# A nanobody against a Bacillus DUF1653 domain-containing protein

The target is a DUF1653 domain-containing protein from Bacillus: MRVKDLILNQFTKGKKYEITHYDEDNGFTKYKGAVEAIDSTSIFVIVYECDGEKDEGSTWIHWREIDAIEEIE

The starting binder is a nanobody, numbered sequentially rather than by an antibody scheme: EVQLVESGGGVVQPGGSLRLSCAASGFTFSAYSMYWYRQAAGIERELIASIGKKGIAFYVDSVKGRFTISRDNSENTMYLQMNSLRAEDTGLYYCAAVDITSSTIEFYWGQGTLVTVSS

Folding the sequences together gives this model.
Amino acid sequence: MRVKDLILNQFTKGKKYEITHYDEDNGFTKYKGAVEAIDSTSIFVIVYECDGEKDEGSTWIHWREIDAIEEIE
Amino acid sequence: EVQLVESGGGVVQPGGSLRLSCAASGFTFSAYSMYWYRQAAGIERELIASIGKKGIAFYVDSVKGRFTISRDNSENTMYLQMNSLRAEDTGLYYCAAVDITSSTIEFYWGQGTLVTVSS
Repeated sequence: MRVKDLILNQFTKGKKYEITHYDEDNGFTKYKGAVEAIDSTSIFVIVYECDGEKDEGSTWIHWREIDAIEEIE
Repeated sequence: EVQLVESGGGVVQPGGSLRLSCAASGFTFSAYSMYWYRQAAGIERELIASIGKKGIAFYVDSVKGRFTISRDNSENTMYLQMNSLRAEDTGLYYCAAVDITSSTIEFYWGQGTLVTVSS
């Protein structure tokens, strides 16, 4: 089983998550949002909160950049 | 009242091109990310492209390199340029706006515009 599949299979389209994103240039970012697409390497997130602040936007996160996942009810 | 009206759909041969428009009213268009979804017969709507408030675009793999999303905030209109169309691109194309509150994500949809790719 590939590591990317273990990570990407944690997500169900339409459900909300808190995702800790790490990238070398910007460090850690915590998103709260809904996952609306999953491709072979990445998730697409419609964001409502970024680092504890209300936000609106969307972001595409590569599986290698996902540090932590928590499903939100 | 939020309204989204898609246009530009039609019948086209494989390899052809179409340009879809989404005219928006009832909200501050420039303040929101906008989305294109499509729905083929017998399956759920799927996200295909998004464009942020500042014009940053994202695409799913199946359309990347062939479709281009854009927006004109002065005209309250989003566009989808579709090139190199394939039979699997056939479907009903919806634009969407998303109303985001603390933990609530609500979608507003247009009625859709039909794209048929057939030889």

Every structure and effect described here comes from computational prediction, not from measurement.

## The CDR3 loop and the edge of CDR2

Swap in T104Q, in CDR3, and the binder is predicted to bind much like the starting design. The binder's Thr104 only grazes the target's Lys16, and the longer glutamine does the same. Nearby, binder residues Ser103 and Ile105 settle against the target's Tyr48 and Ile46, respectively, to no apparent benefit. The starting design remains the running best.

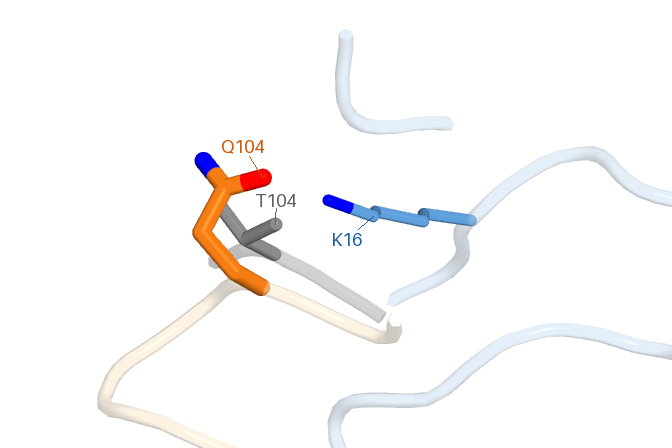
T104Q is shown beside the target's Lys16, with the old side chain in gray, the new one in orange and the target in blue. Each close-up shows one of several predicted models, with close polar atoms joined by dashes; the description keeps to bonds found in a majority of the models.

The predicted outcome of Y59H, in CDR2, is no real change in binding. The binder's Tyr59 brushes the target's Trp60, while histidine finds no lasting partner. That faint contact seems to contribute little, and the substitution is not kept.

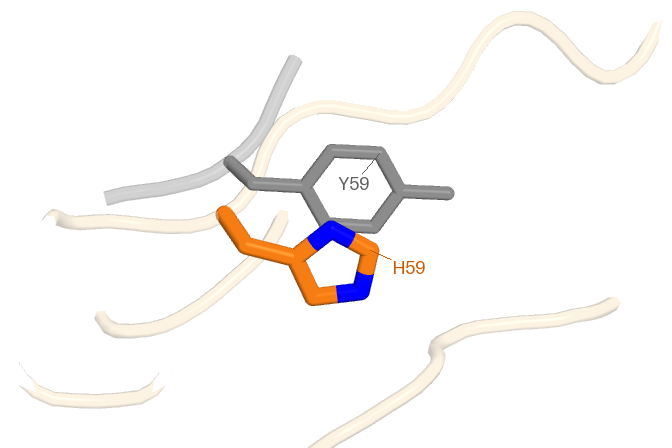
Y59H is shown with no target residue close enough to be drawn.

The F107P variant, altered in CDR3, shows reduced binding in the prediction. The binder's Phe107 lies against Glu36 on a target strand, and with proline there the complex has no reliable modelled arrangement. Proline both removes a broad ring and restricts the backbone, so either effect could be responsible. Phe107 stays.

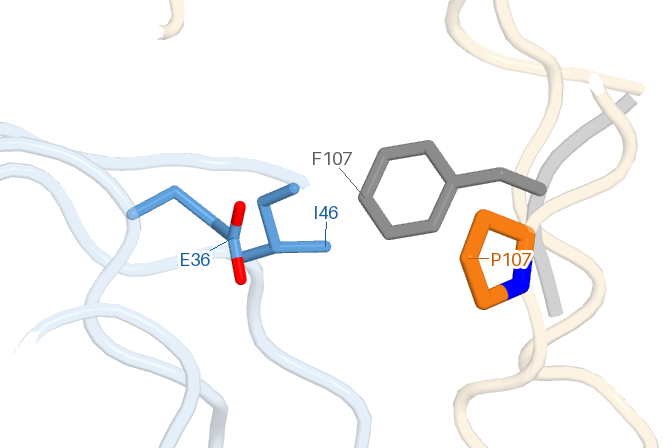
F107P is shown with the target's Glu36 and Ile46.

A pair of CDR3 substitutions, V98L/T104W, weakens predicted binding. Beforehand, the binder's Val98 rests on the target's Ile46 and its Thr104 skims the target's Lys16; afterwards, the binder cannot be placed with confidence. Both new side chains are larger, so crowding is plausible, but this step cannot assign the loss to either. Neither is kept.

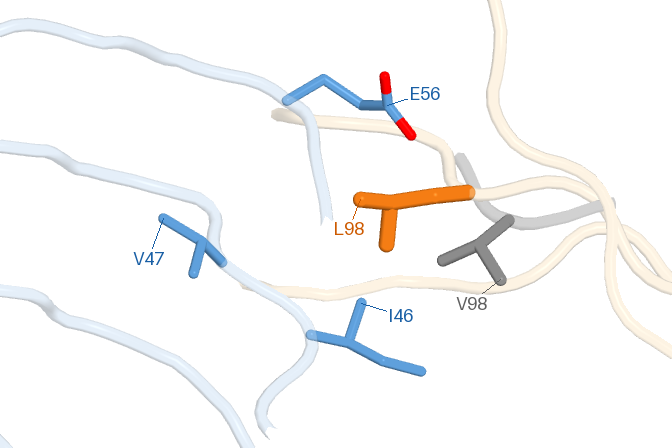
V98L is shown with the target's Ile46, Val47 and Glu56.

## CDR1, CDR2 and the surface around the target's Phe44 and Glu56

Swap in S33H/F107V, spanning CDR1 and CDR3, and the design is predicted to be a far weaker binder. Its Ser33 normally hydrogen-bonds to Glu56 in a target loop, through backbone as well as side chain, while its Phe107 covers the target's Glu36. The variant has no dependable pose and is dropped. Histidine may be too bulky for the serine's place, valine may be too small to replace the ring, or both.

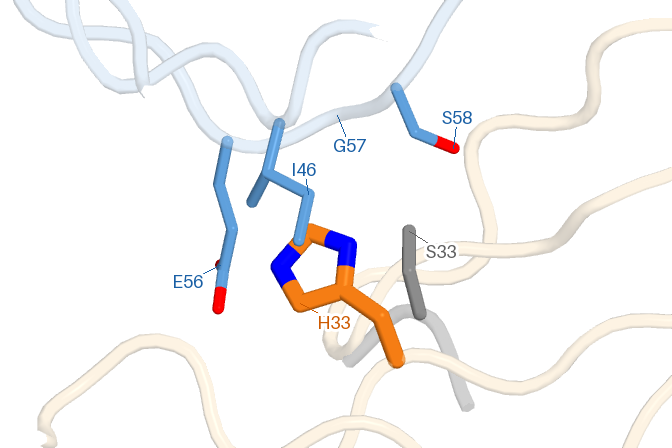
S33H is shown with the target's Ile46, Glu56, Gly57 and Ser58.

The outcome of Y59F, in CDR2, is a predicted gain in binding. Removing the hydroxyl leaves a ring with no steady hold on the target, where tyrosine had a glancing contact with the target's Trp60. The contacts do not explain the gain. Y59F is carried forward as the running best.

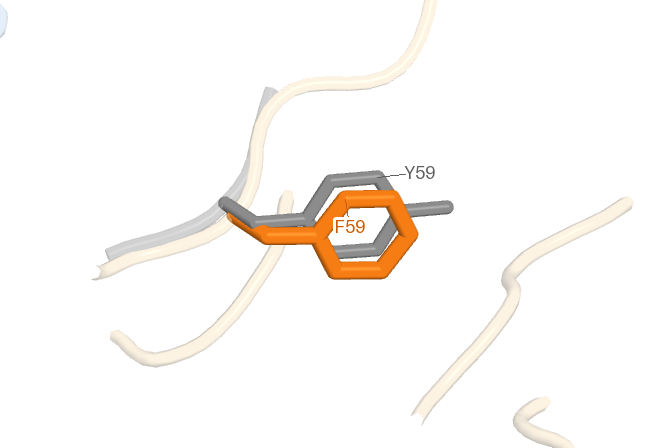
Y59F is shown with no target residue within drawing range.

The S50P variant, also in CDR2, shows greatly reduced computed binding. The binder's Ser50 sits against the target's Phe44, and the proline variant yields no trustworthy complex. Position 50 normally lies in a strand of the nanobody fold, where proline, lacking a backbone NH, could disturb the sheet that supports the binding surface. Serine is retained.

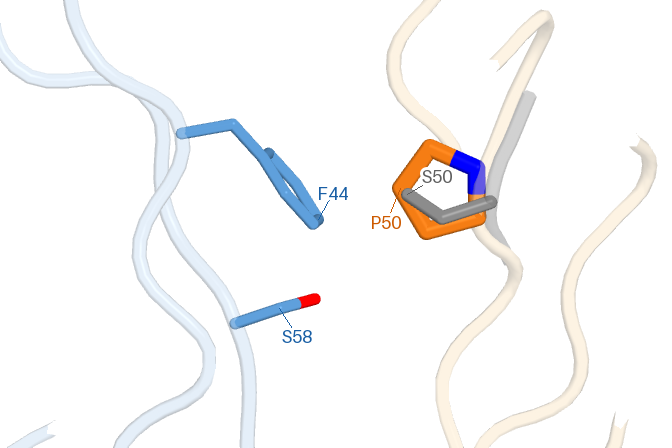
S50P is shown with the target's Phe44 and Ser58.

A CDR1 substitution, Y35A, sharply weakens predicted binding. The binder's Tyr35 lies across the target's Phe44 and Ile46, hydrophobic neighbours on one face of a strand. With alanine, the binder's placement becomes uncertain. A methyl group probably cannot cover the surface that the aromatic ring buries, and the substitution is discarded.

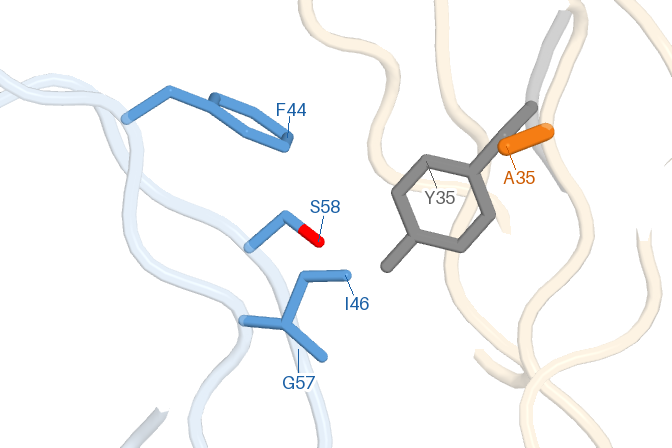
Y35A is shown with the target's Phe44, Ile46, Gly57 and Ser58.

Put S33T into CDR1 and the binder is expected to bind about as well as the running best. Threonine keeps a hydroxyl and preserves serine's hydrogen bonding to the target's Glu56, although the binder's Ser50 slips off the target's Phe44. There seems to be room for an extra methyl group but no reward for it, so Ser33 stays.

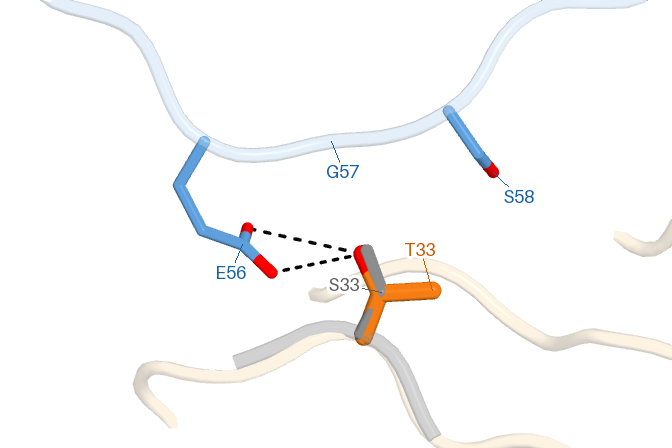
S33T is shown with the target's Glu56, Gly57 and Ser58.

The computed outcome of Y35M is a large loss of binding. Where the binder's tyrosine rests on the target's Phe44 and Ile46, methionine gives no well-defined complex, and it is not adopted. Methionine is hydrophobic and fairly long, so greasiness alone appears insufficient. The site may need the flat, rigid shape of the ring, its hydroxyl, or both.

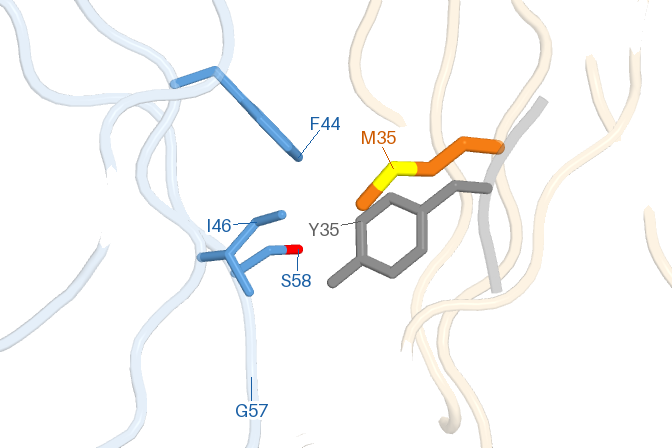
Y35M is shown with the target's Phe44, Ile46, Gly57 and Ser58.

The Y35V/T101V variant, changed in CDR1 and CDR3, shows much poorer predicted binding. In the running best, the binder's Thr101 makes a backbone hydrogen bond with the target's Lys16, and its Tyr35 covers the hydrophobic patch. The variant cannot be positioned reliably and is set aside. Given the alanine and methionine results, losing the tyrosine is the likelier cause, though T101V may contribute.

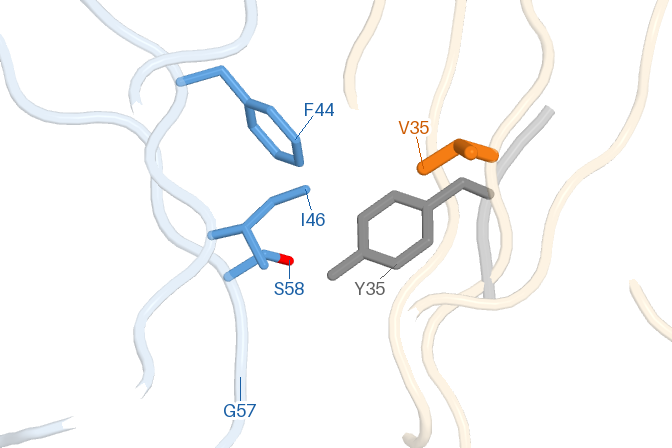
Y35V is shown with the target's Phe44, Ile46, Gly57 and Ser58.

Back in CDR2, S50V weakens modelled binding. Valine meets the target's Phe44 just as serine does, but contacts shift elsewhere. In CDR3, Ile100 gains packing against the target's Glu56, Ser103 a backbone hydrogen bond to its Lys16, and Ile105 packing against its Ala34. In CDR1, Tyr32 loses its contact with the target's Glu56, and Ser33 loses its hydrogen bonding to that residue. The branched side chain may nudge the binder enough to trade a valuable polar anchor for less useful contacts. Ser50 stays.

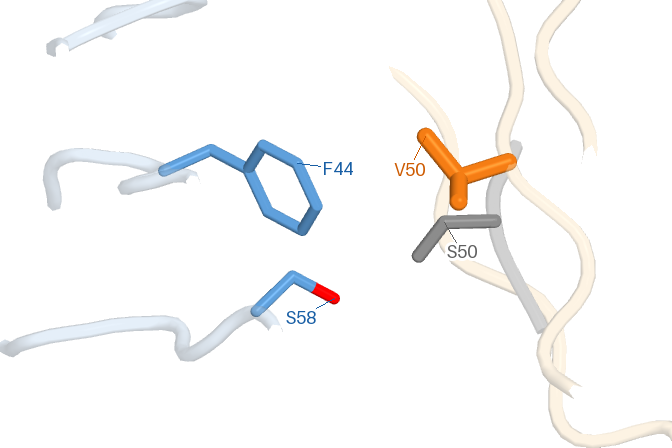
S50V is shown with the target's Phe44 and Ser58.

## CDR2 by the target's Trp60, and CDR3 by its Tyr48

Swap in F58G/T101I and predicted binding ends up level with the running best. The binder's Phe58, in CDR2, lies against the target's Phe44 and Trp60, whereas glycine scarcely reaches Trp60. In CDR3, Ile101 has no stable contact to replace threonine's backbone hydrogen bond with the target's Lys16. The binder's Ser102 also loses its backbone bond to that lysine, and its Ile100 leaves the target's Gly33 and Ala34.

In exchange, binder residues Tyr35, Leu47 and Val60 gain packing against the target's Ser58, Ala37 and Trp60, respectively. These gains may offset the losses, and the ring at binder position 58 looks dispensable in this setting. The pair is not carried forward.

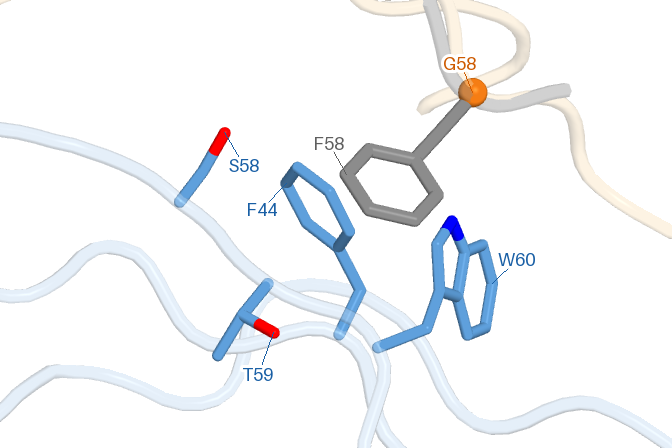
F58G is shown with the target's Phe44, Ser58, Thr59 and Trp60.

The outcome of F58N/I100V is stronger predicted binding. The binder's Asn58 still lies against the target's Phe44 and Trp60, as a flat amide can do with aromatic rings. In CDR3, Ile100 touches the target's Gly33, Ala34, Ile46 and Tyr48, while the shorter Val100 touches Tyr48 and Glu56.

The surroundings adjust too. Binder residues Tyr35 and Ile105 gain packing against the target's Ser58 and Ile46, respectively, and the binder's Thr104 takes over from Thr101 in hydrogen-bonding to the target's Lys16. The binder's Tyr32 and Ser50 ease away from the target's Glu56 and Phe44. Smaller side chains may let the surfaces fit together better, but neither substitution can be credited alone. Both join Y59F in the running best.

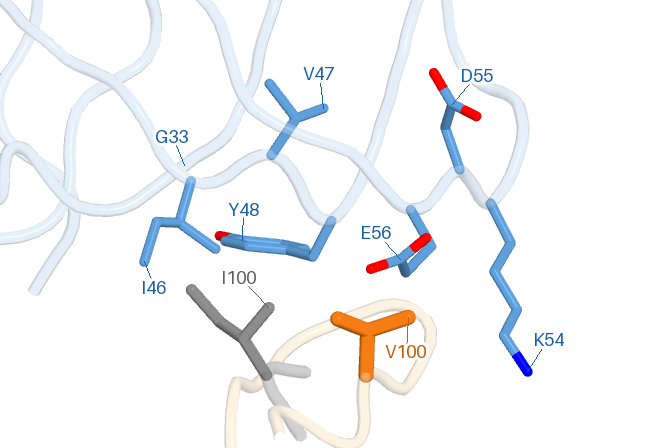
I100V is shown with target residues including Gly33, Ile46, Tyr48 and Glu56.

## Around the target's Ser58 and along CDR3

The S33K/F107N variant shows a steep fall in predicted binding. In the running best, Ser33 hydrogen-bonds to the target's Glu56, and Phe107 lies on the target's Glu36 and Ile46. No convincing complex emerges for the variant, which is dropped. Lysine near a glutamate might look attractive, but its long side chain may not fit where a short hydroxyl does. Losing the Phe107 ring could also account for the result.

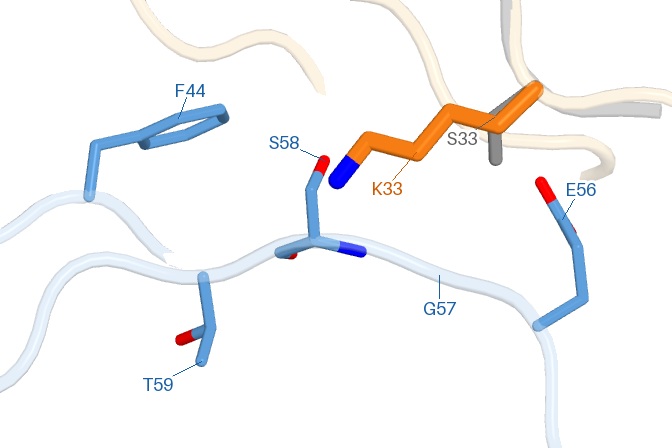
S33K is shown with the variant laid onto the earlier design's pose, near target residues including Phe44, Glu56 and Ser58.

A combined CDR2 and CDR3 change, S50D/T104A, greatly weakens computed binding. The binder's Ser50 only skirts the target's Phe44 and Ser58, whereas aspartate presses on Phe44 and hydrogen-bonds to Ser58. Meanwhile, the binder's Asn58 loses its packing against that phenylalanine. Its Ala104 cannot keep threonine's hydrogen bond to the target's Lys16, and merely brushes that residue and the target's Tyr48.

New contacts are not necessarily favorable ones: burying a charge beside an aromatic ring may cost more than a hydrogen bond repays. The change at position 104 may matter as well, and neither substitution is kept.

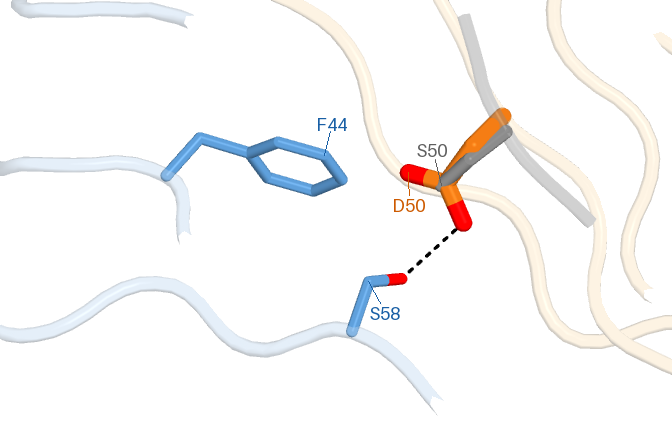
S50D is shown with the target's Phe44 and Ser58.

Swap in Y35T/T104N and the binder is predicted to be far weaker. Its Asn104 preserves the hydrogen bond to the target's Lys16, but its Thr35 holds none of tyrosine's contacts with the target's Phe44, Ile46 and Ser58. The binder's Ser33 also lets go of the target's Glu56, and its Val98 comes off the target's Ile46. Together with the earlier steps at position 35, this suggests that the tyrosine helps seat its neighbours. The running best is unchanged.

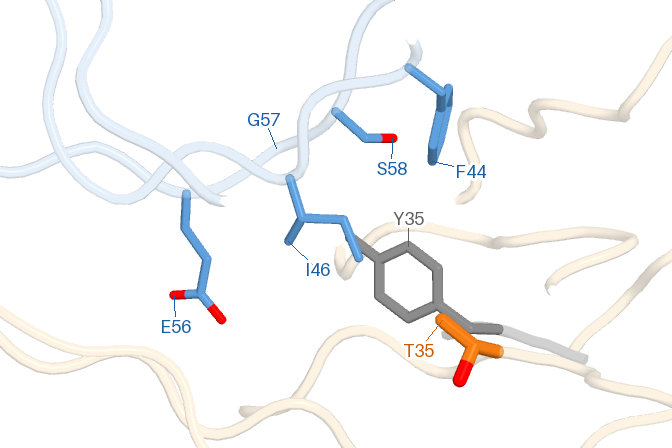
Y35T is shown with the target's Phe44, Ile46, Glu56, Gly57 and Ser58.

The predicted outcome of S102K, in CDR3, is a gain in binding. The binder's Ser102 lightly touches the target's Tyr48 and Glu49, while lysine has no persistent partner. Next door, the binder's Thr101 gains a backbone hydrogen bond with the target's Lys54. A shift in the loop or a general attraction to this acidic target could help, although no salt bridge from the new lysine appears. S102K is kept.

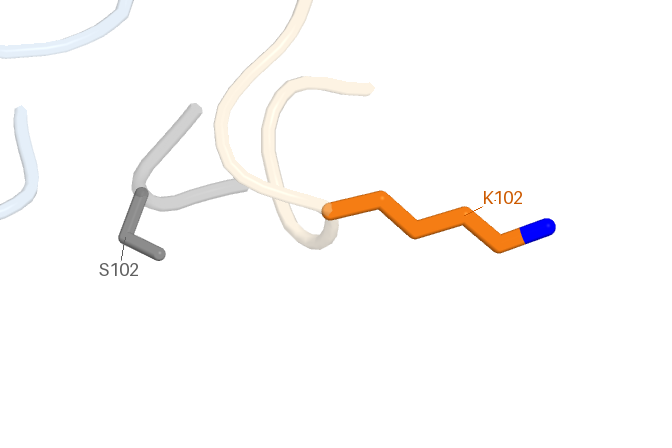
S102K is shown with the old binder laid onto the new pose and no target residue near enough to be drawn.

## The interface as a whole

The best design overall carries F58N/Y59F/I100V/S102K: EVQLVESGGGVVQPGGSLRLSCAASGFTFSAYSMYWYRQAAGIERELIASIGKKGIANFVDSVKGRFTISRDNSENTMYLQMNSLRAEDTGLYYCAAVDVTKSTIEFYWGQGTLVTVSS

It is predicted to bind far better than the starting design, though confidence in its modelled interface is only moderate.

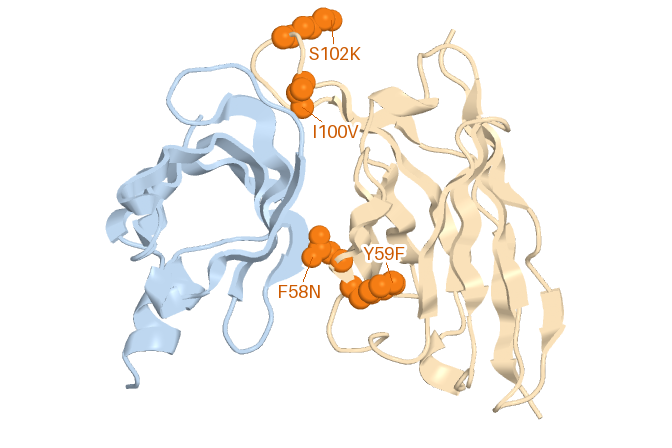
The whole final complex is shown with the target in pale blue, the binder in pale orange and the side chains that differ from the start as orange spheres.

The predictions favor a binder that covers the target's Phe44 and Ile46 and makes polar contacts around them. The clearest requirement is the binder's Tyr35, which spans that patch and, in the final design, hydrogen-bonds to the target's Ser58. Binder position 33 suits serine or threonine for bonding to the target's Glu56, position 50 does best with a small, neutral serine, and position 107 with its phenylalanine ring. The binder's Tyr37 hydrogen-bonds to the target's Glu36 and its Lys53 forms a salt bridge with the target's Glu56, but no step tests either.

There is more freedom elsewhere on the binder, where the predictions favor Asn58 together with Val100, phenylalanine at 59 and lysine at 102. They argue against trading Tyr35 for a non-aromatic residue, placing proline at 50 or 107, or putting valine at 50. Less certainly, because the evidence comes from paired substitutions, they also disfavor large side chains at 33, a negative charge at 50, and added bulk at 98 and 104 together.